# Mutating a minibinder against a Micrococcales ATPase domain protein

The target is a histidine kinase/HSP90-like ATPase domain-containing protein from Micrococcales, and the sequence used may be just one domain of it.

Target sequence: MEDTVVQSSDEVAPRPQTDAGIPSSRPPERFRPVRSWQLDSVTDLARVRRELLAEITAPHAEPQESLGRVPENMVLVASELATNALQHGLPPTVLSLSADDLDYLLDVCDTDLETTPVLAGERPSGAGGFGLLIAHRLSQEVGWYTTDETKHVWATFPAQR

The starting design, an 85-residue minibinder: PSERAERLVRRVAERFGIDVDHVRRHYEMAVEVANHPNPFSAENAVMVYYIFVRHLGVPPEELLEVLKEFYTEEVIEPVRELANQ

Co-folded model of the target and the binder:
């Protein structure tokens, strides 16, 4: 469980930056931007899911043939990551789609530099562990990193089945 | 999916007016995420519930009723009958 405690700095056992959850790493640098969406609240998710799906599938005459279940996997993971950032991070929340010849990259960022990503499953209490499990099982790779100003959680997917 | 899994998929699709292929793909995602050797284990049932509610938008209380009916008919009753032999 990512503790909801306001961080009283000295009362909690070691803060999790554990490798048991999402690795702290940067995505490969080969991806080129396709599109980004800023989300103000979870009410934006229905639109963003539709637009993400369209962006992934529109270049393909028969997406089920060329991509299989990848677009649905991506939409499901994007939804879990974006919801986590909206509920536990700080605005603005931005979902980005990038691609290269082989893979897609999803990146969800916010401005909360103070906490690790809150995808449940790193904590033993079971609070919201399904988001992390979904990301790990449906993505090729998943990781997170910070810049001076933003925190990013990212995942990759094959651009062909 | 197995014949039993397909019966679940079709029941959900019919009950909630959702395209059957759409339900099937979400069922397959749930089973993949749960990664349990028995697709009708409690672990798989919980993940099916989560994904159907959260990502198919199925009403939680009504879905719970459908899943309970299905698993009673397909898993619990056959095991109960074997145990009573």
């Amino acid at each position: 469980m990512e503790d909801t405690v306001v961080q009283s700095s000295d009362e909690v056992a070691p803060r999790p930056q554990t490798d048991a959850g999402i690795p702290s790493s940067r995505p490969p640098e080969r991806f080129r931007p396709v599109r980004s969406w800023q989300l103000d609240s979870v009410t934006d998710l229905a639109r963003v899911r539709r637009e993400l799906l369209a962006e992934i599938t529109a270049p393909h005459a028969e997406p089920q043939e060329s991509l299989g279940r990848v677009p649905e996997n991506m939409v499901l993971v994007a939804s879990e990551l974006a919801t986590n950032a909206l509920q536990h991070g700080l605005p603005p929340t931005v979902l980005s789609l990038s691609a290269d010849d082989l893979d897609y990259l999803l990146d969800v960022c916010d401005t909360d530099l103070e906490t690790t990503p809150v995808l449940a499953g790193e904590r033993p209490s079971g609070a919201g562990g399904f988001g992390l499990l979904i990301a790990h099982r449906l993505s090729q790779e998943v990781g997170w990193y910070t810049t001076d100003e933003t925190k990013h959680v990212w995942a990759t997917f094959p651009a062909q089945r | 999916p197995s014949e039993r899994a397909e019966r679940l998929v079709r029941r959900v699709a019919e009950r909630f007016g959702i395209d059957v292929d759409h339900v099937r793909r979400h069922y397959e995602m749930a089973v993949e995420v749960a990664n349990h050797p028995n697709p009708f284990s409690a672990e798989n049932a919980v993940m099916v519930y989560y994904i159907f509610v959260r990502h198919l938008g199925v009403p939680p209380e009504e879905l719970l009723e459908v899943l309970k009916e299905f698993y009673t008919e397909e898993v619990i009753e056959p095991v109960r009958e074997l145990a009573n032999q």

The site lies on the target's helices. It combines hydrophobic residues (L76, F130, L133, I134, L138) with charged ones (R49, R69, E72, E80, R137) and neutral polar ones (N73, S79, T83). The binder faces it with its second and third helices.

Every structure and outcome here is a computer prediction, and none comes from an experiment. Each trial mutates the binder and is compared with the baseline, the best design up to that point, beginning with the starting design.

1. What does R25→A + V33→Y do in the binder's second helix? Predicted binding is greatly reduced, and the variant cannot be placed on the target with confidence. In the baseline, R25 forms a salt bridge with target E72, while V33 nestles among target L133, I134, R137 and L138 and hydrogen-bonds to R137 through the backbone. Alanine cannot make the salt bridge, and tyrosine may be too bulky for the valine's place. Either could contribute.

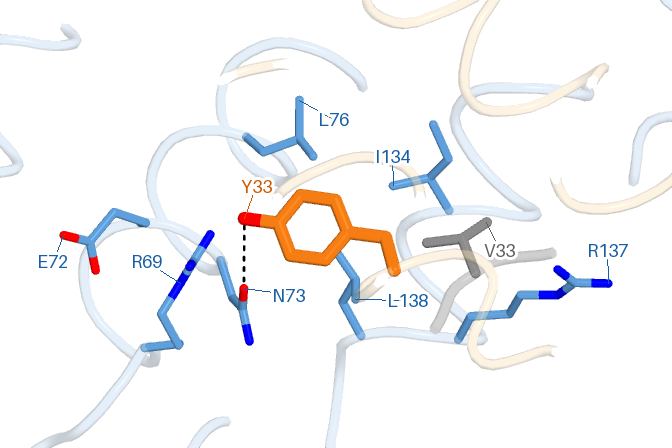
V33→Y near target I134, R137 and L138, with the old side chain in gray, the new one in orange and target residues in blue. Each close-up shows one of several predicted models, with close polar atoms joined by dashes; the description keeps to bonds found in a majority of the models.

2. How does V33→L + M47→Q fare? The modelled interaction gets much weaker, with no reliable pose. Leucine keeps position 33 hydrophobic, but it is longer than valine and branches farther from the backbone. In the third helix, binder M47 rests against target F130, a ring that probably suits methionine better than a polar glutamine. The two effects cannot be separated.

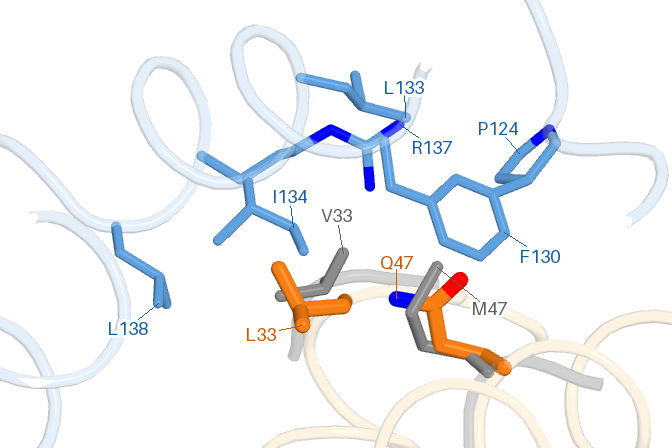
V33→L and M47→Q with target F130, L133, I134, R137 and L138.

3. What follows from R25→S + V33→Q? This variant is predicted to bind far more weakly, and its position on the target is uncertain. Serine gives up the salt bridge to target E72. Glutamine would bring an amide to the largely hydrophobic patch around target I134 and L138, where it may shed water without finding hydrogen-bond partners in return.

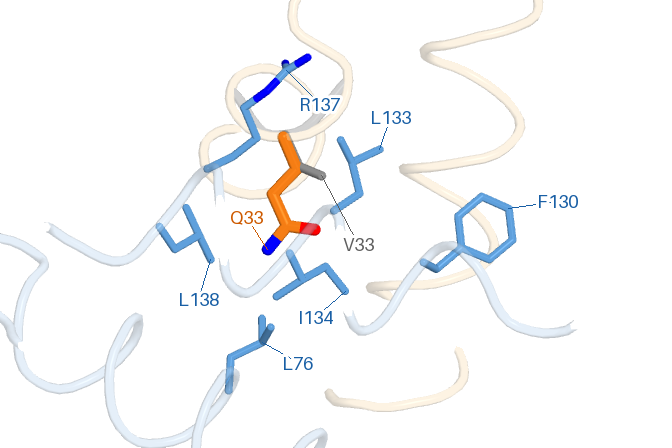
V33→Q, laid onto the earlier design's pose, with target L133, I134, R137 and L138.

4. What happens with D21→E + R25→N? Predicted binding is improved, and both mutations enter the baseline. Binder N25 replaces the salt bridge with a hydrogen bond to target E72 and lies against both R69 and E72. Binder H22 also gains a hydrogen bond to E72, while E21 just grazes target Q64, where D21 had no lasting contact. A neutral amide may sit comfortably between opposite charges, though its share of the gain is unknown. The salt bridge is evidently dispensable, which points toward position 33 in trials 1 and 3.

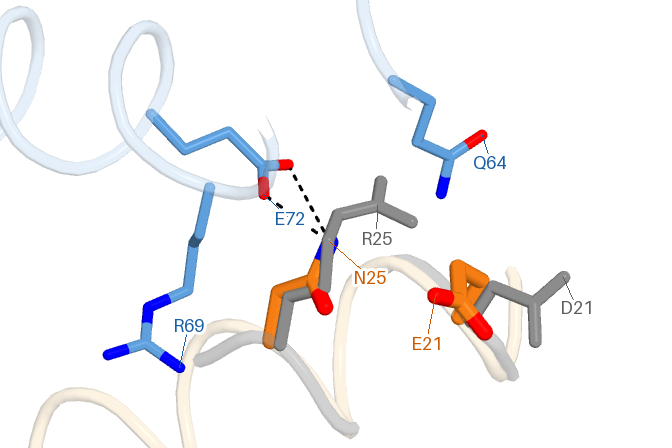
R25→N and D21→E with target Q64, R69 and E72.

5. What is the effect of H22→Y + H55→L? Predicted binding drops sharply. Binder H55, in the third helix, hydrogen-bonds to target R49 and E80 and leans on L76, and leucine keeps only the L76 contact. Y22 merely brushes target E72, without the hydrogen bond that H22 made. Binder N25 also loses its hold on E72, and M29 its contact with target R69. Losing polar links at both ends of the site is a plausible cause.

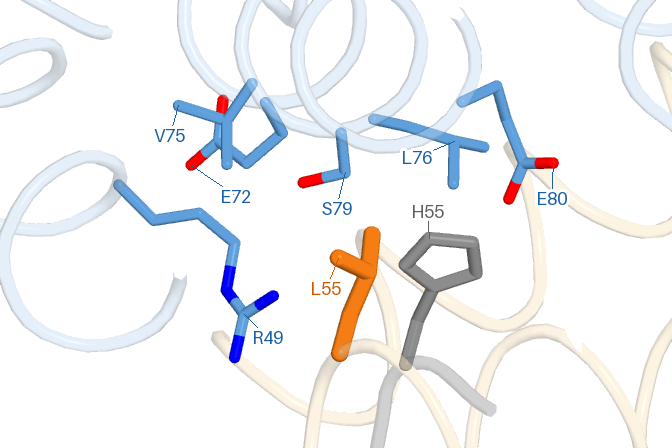
H55→L with target R49, L76 and E80.

6. What comes of A34→S + N35→L, where the second helix runs into a loop? Predicted binding is essentially unchanged, so the baseline stays. Binder position 34 only skims target R137 as either alanine or serine, and L35 rests on that arginine as N35 did. Arginine offers a hydrocarbon stem as well as a charged tip, which may be why both kinds of neighbour are tolerated.

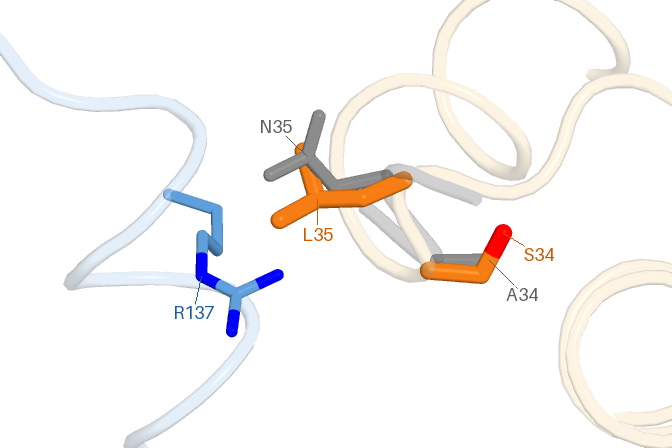
N35→L and A34→S beside target R137.

7. How does the design respond to M29→F + R54→A? The modelled interaction becomes far weaker, and no trustworthy pose emerges. Binder M29 lies in the middle of the site, touching target R69, E72, N73, L76 and L138. A rigid ring may not follow that uneven surface as a flexible methionine can. Alanine at 54 also removes the salt bridge to target E80, so there are two reasonable explanations.

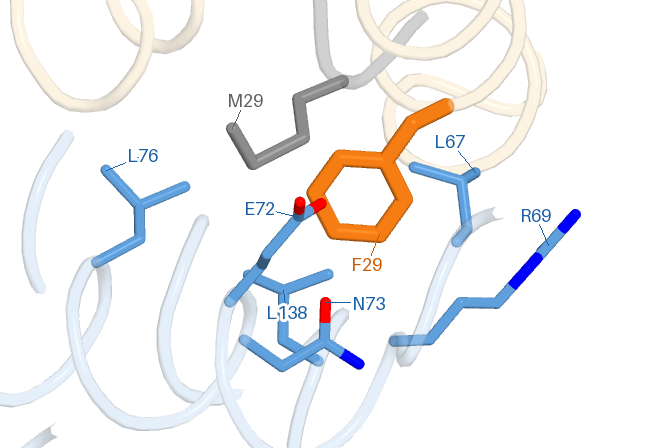
M29→F among target R69, E72, N73, L76 and L138.

8. What does H22→E + T72→S bring? The variant is predicted to bind more tightly and becomes the baseline. Binder E22 drops the histidine's hydrogen bond to target E72 and makes no lasting contact, and the binder's own position 72, in a loop, stays off the target before and after. Binder N25 loses its hydrogen bond and packing with E72, while binder L82 gains contact with target F130. These changes do not clearly explain the gain, but they suggest that bonds to target E72 are optional.

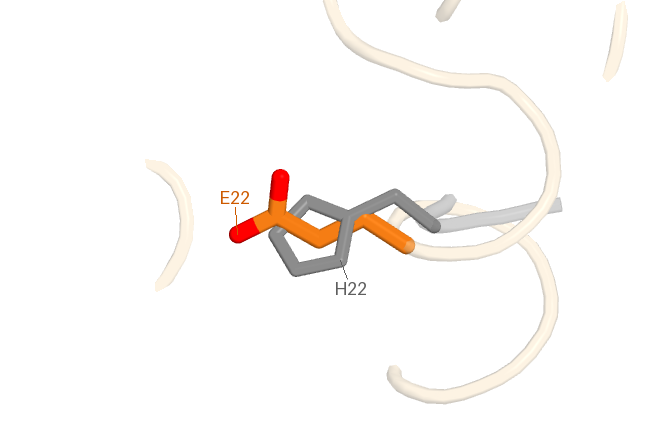
H22→E, with the old binder laid onto the new pose and no target residue close enough to be drawn.

9. What happens when the third helix takes Y50→L + R54→K? Predicted binding is much reduced, leaving no dependable pose. Binder Y50 does two jobs: its ring lies against target F130 and I134, and its hydroxyl hydrogen-bonds to E80. Leucine is hydrophobic but has neither that reach nor the hydroxyl. Lysine keeps the charge of R54, yet lacks the broad guanidinium group that pairs well with a carboxylate such as target E80. Both mutations may loosen the grip on that glutamate.

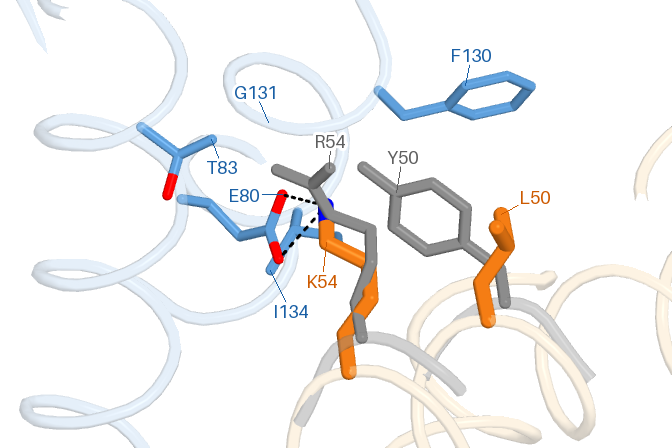
Y50→L and R54→K with target E80, F130 and I134.

10. Where does N25→H + I51→V lead? It leads to a much weaker modelled interaction. Binder H25 hydrogen-bonds to target R69 and lies against it, where N25 only grazed R69 and E72. However, the binder shifts on the target, and its M29 loses contact with R69. In the third helix, I51 lightly touched target L76 and I134, and the shorter valine reaches only I134. The new hydrogen bond may come at the expense of the overall fit.

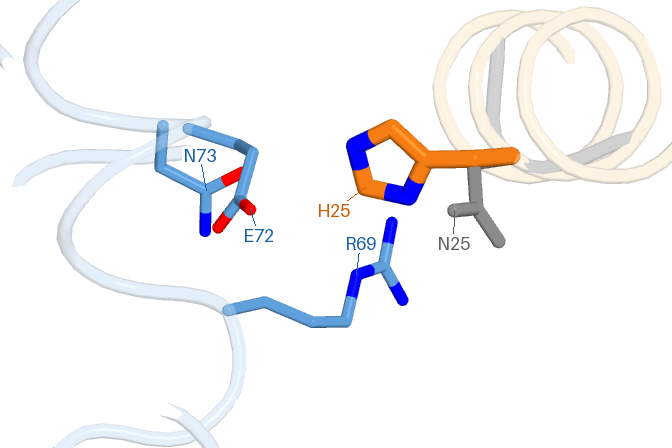
N25→H near target R69, E72 and N73, with the old binder laid onto the new pose.

11. How does N25→R + M47→I compare with the baseline? It is predicted to bind more weakly. Arginine at binder position 25 restores the starting salt bridge to target E72. Meanwhile, I47 keeps methionine's contact with target F130 but loses the one with I134, perhaps because a shorter, branched side chain cannot span both. The recovered salt bridge does not make the pair favorable.

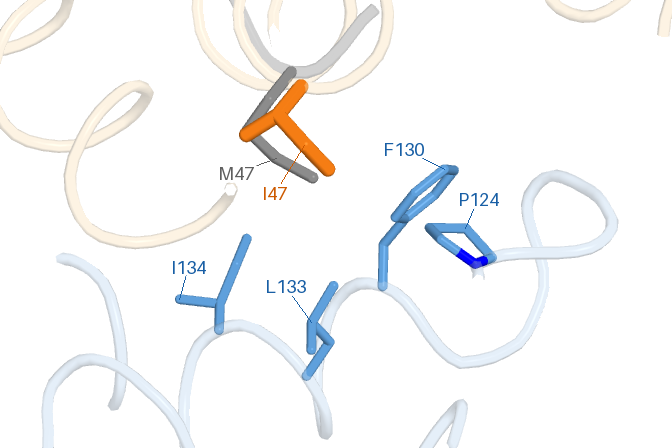
M47→I with target F130, L133 and I134.

12. What about R4→K + V75→A, in the binder's first and fifth helices? The modelled interaction gets stronger, and both mutations are carried forward. Neither binder position has a lasting contact with the target, before or after, and the only change noted at the interface is that binder L82 leaves target F130. The contacts do not account for this result. An indirect effect on the binder's own fold is possible.

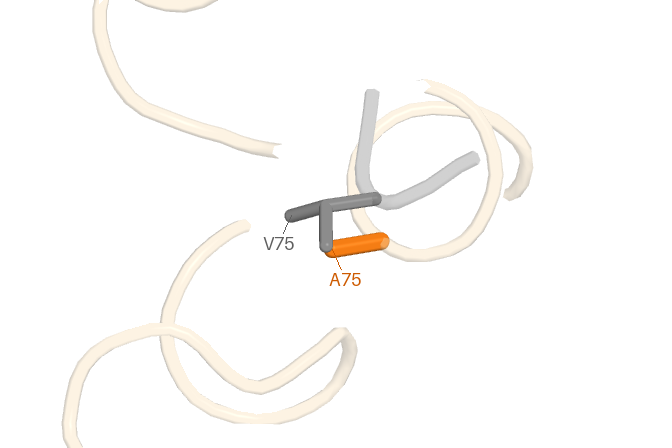
V75→A in the binder, with no target residue close enough to be drawn.

13. What results from V33→T + H55→M? Predicted binding falls steeply. Threonine has nearly the shape of valine and keeps the backbone hydrogen bond to target R137, but its packing shrinks to I134 alone. Binder M55 touches target R49, V75 and L76, without histidine's hydrogen bonds to R49 and E80. Binder R54 gains hydrogen bonds to target S79 and T83, while M29 loses target R69 and E32 loses target L138. The pair seems to put the wrong chemistry in both places: a hydroxyl in a hydrophobic patch and a nonpolar chain between charges.

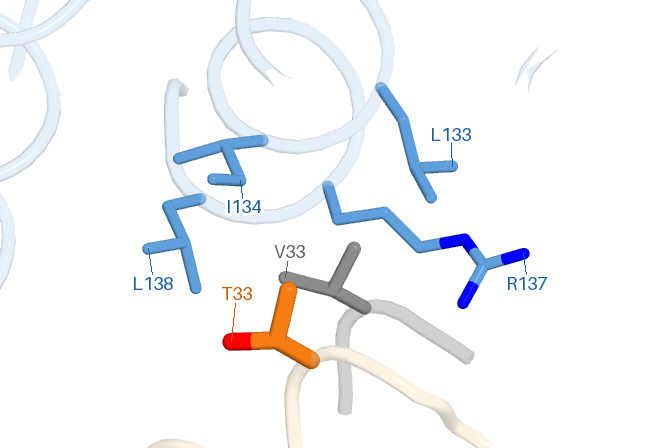
V33→T with target L133, I134, R137 and L138.

14. What does H26→L + N35→Q do? Predicted binding is reduced. Binder Q35 keeps the packing on target R137 and adds a hydrogen bond to it, and position 26 in the second helix only brushes target L76 as either residue. Binder I51 and L82 also gain contact with target I134 and F130, respectively. The contacts leave the decline unexplained, a reminder that adding them need not improve a design.

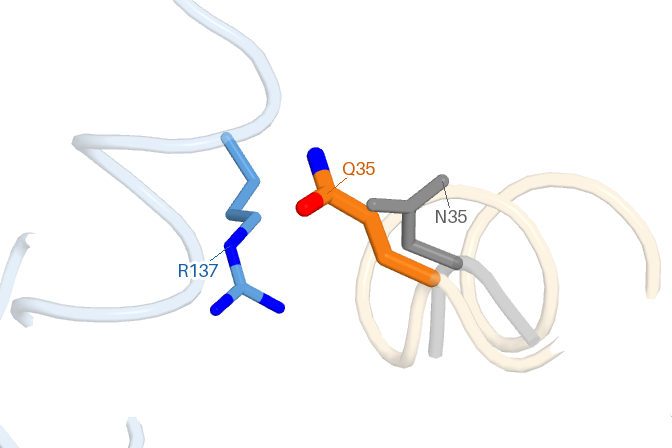
N35→Q beside target R137.

15. How does A34→R + Y50→N turn out? The variant is predicted to bind much more weakly, and it sits differently on the target. Binder N50 only grazes target F130, losing tyrosine's packing on E80, F130 and I134 and its hydrogen bond to E80. Binder R34 skims target L133, where alanine skimmed R137. Asparagine is probably too short and polar to replace the ring, although a positive charge near target R137 could also hurt.

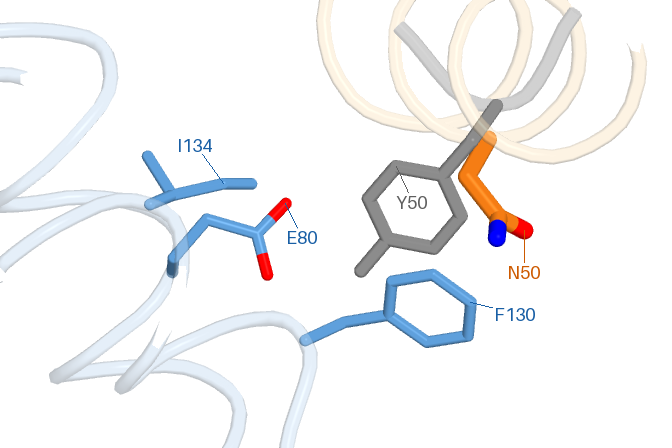
Y50→N with target E80, F130 and I134.

16. What changes with M29→I + N35→G? The modelled interaction gets weaker. Binder I29 still touches target R69, L76 and L138, but no longer E72 or N73, and G35 has no side chain to rest on target R137. Binder E32 loses target L138, while Y50 picks up target A127. Together with trial 7, this suggests that methionine's long, unbranched shape suits position 29, though a more flexible loop may add to the loss.

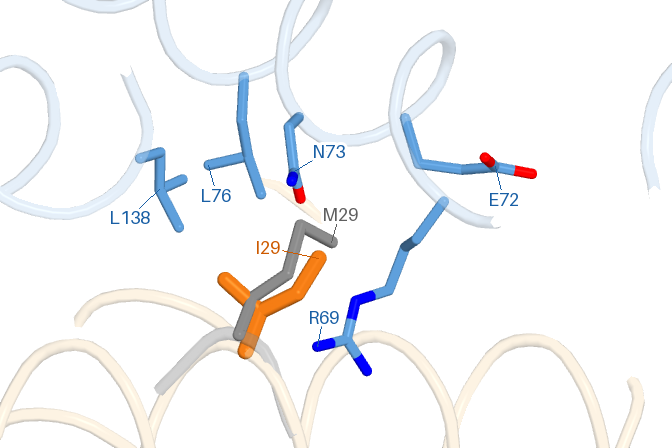
M29→I among target R69, E72, N73, L76 and L138.

17. What is the outcome of N25→R + A75→E? Predicted binding is reduced. Binder R25 again forms its salt bridge with target E72, binder L82 regains target F130, and binder E75 stays clear of the target as alanine did. The contacts give no clear cause. Arginine at 25 accompanies a decline here and in trial 11, perhaps because target R69 carries a like charge nearby, but it has a partner mutation each time.

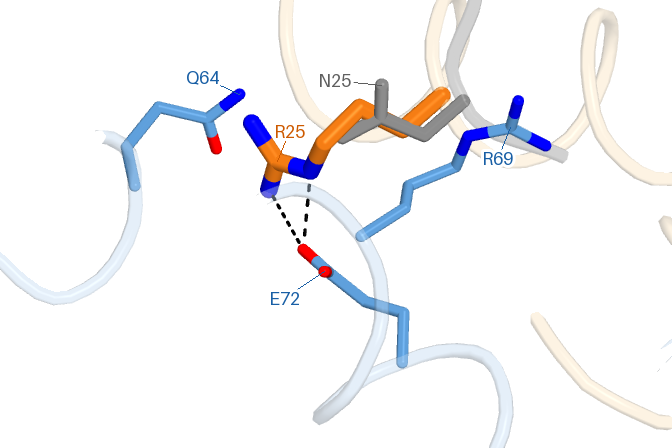
N25→R with target Q64, R69 and E72.

18. What does the pair A34→L + Y50→K do? The modelled interaction is far weaker, and the binder has no well-defined placement. Lysine at binder position 50 could in principle pair with target E80, but it offers no ring to F130 and I134. Leucine adds bulk at position 34, where alanine only skimmed target R137. As in trials 9 and 15, losing the tyrosine is a likely cause, though it is never tested alone.

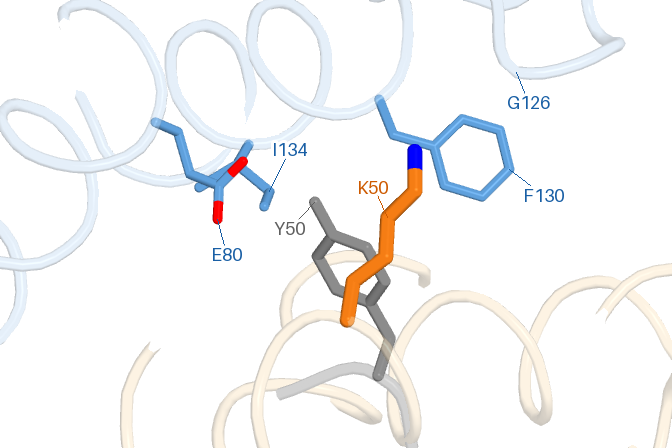
Y50→K with target E80, F130 and I134.

The best design overall comes from trial 12 and carries R4→K + D21→E + H22→E + R25→N + T72→S + V75→A. It is predicted to bind much more tightly than the starting design, and its modelled interface is a confident one.

Final sequence: PSEKAERLVRRVAERFGIDVEEVRNHYEMAVEVANHPNPFSAENAVMVYYIFVRHLGVPPEELLEVLKEFYSEEAIEPVRELANQ

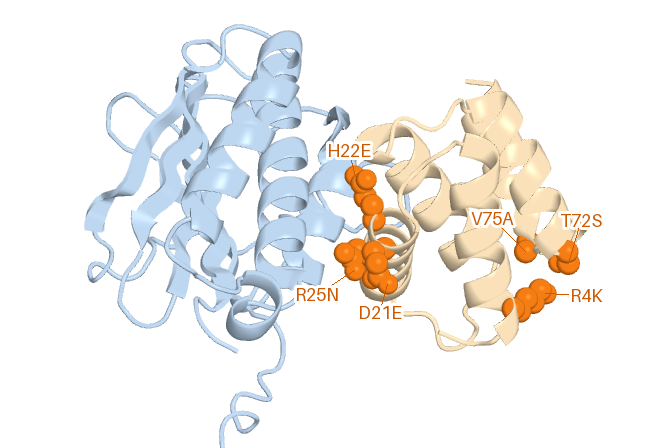
The whole final complex, with the target in pale blue, the binder in pale orange and side chains that differ from the start as orange spheres.

## What this target wants from a binder

Because mutations came in pairs, the preferences at single positions are inferences. In the binder's second helix, the predictions favor a flexible methionine at 29, reaching from target R69 to L76 and L138, and a compact, nonpolar valine at 33, against target L133, I134, R137 and L138. Binder E28 and E32 supply salt bridges to target R69, though neither was varied. In the following loop, asparagine or leucine at 35 can rest on target R137.

In the third helix, they favor hydrophobic cover for target F130 and I134: methionine at 47 and tyrosine at 50, with the untested V46 also on F130. Target E80 is held by the hydroxyl of binder Y50, the charge of R54 and the polar ring of H55, which also hydrogen-bonds to target R49.

The predictions argue against larger or polar residues at binder position 33, rigid or branched ones at 29, nonpolar ones at 55, and giving up M47, Y50 or R54. At 25 they lean toward asparagine over an arginine paired with target E72. The predicted gains all come from mutations at the rim of the interface or away from it, with the central residues left intact.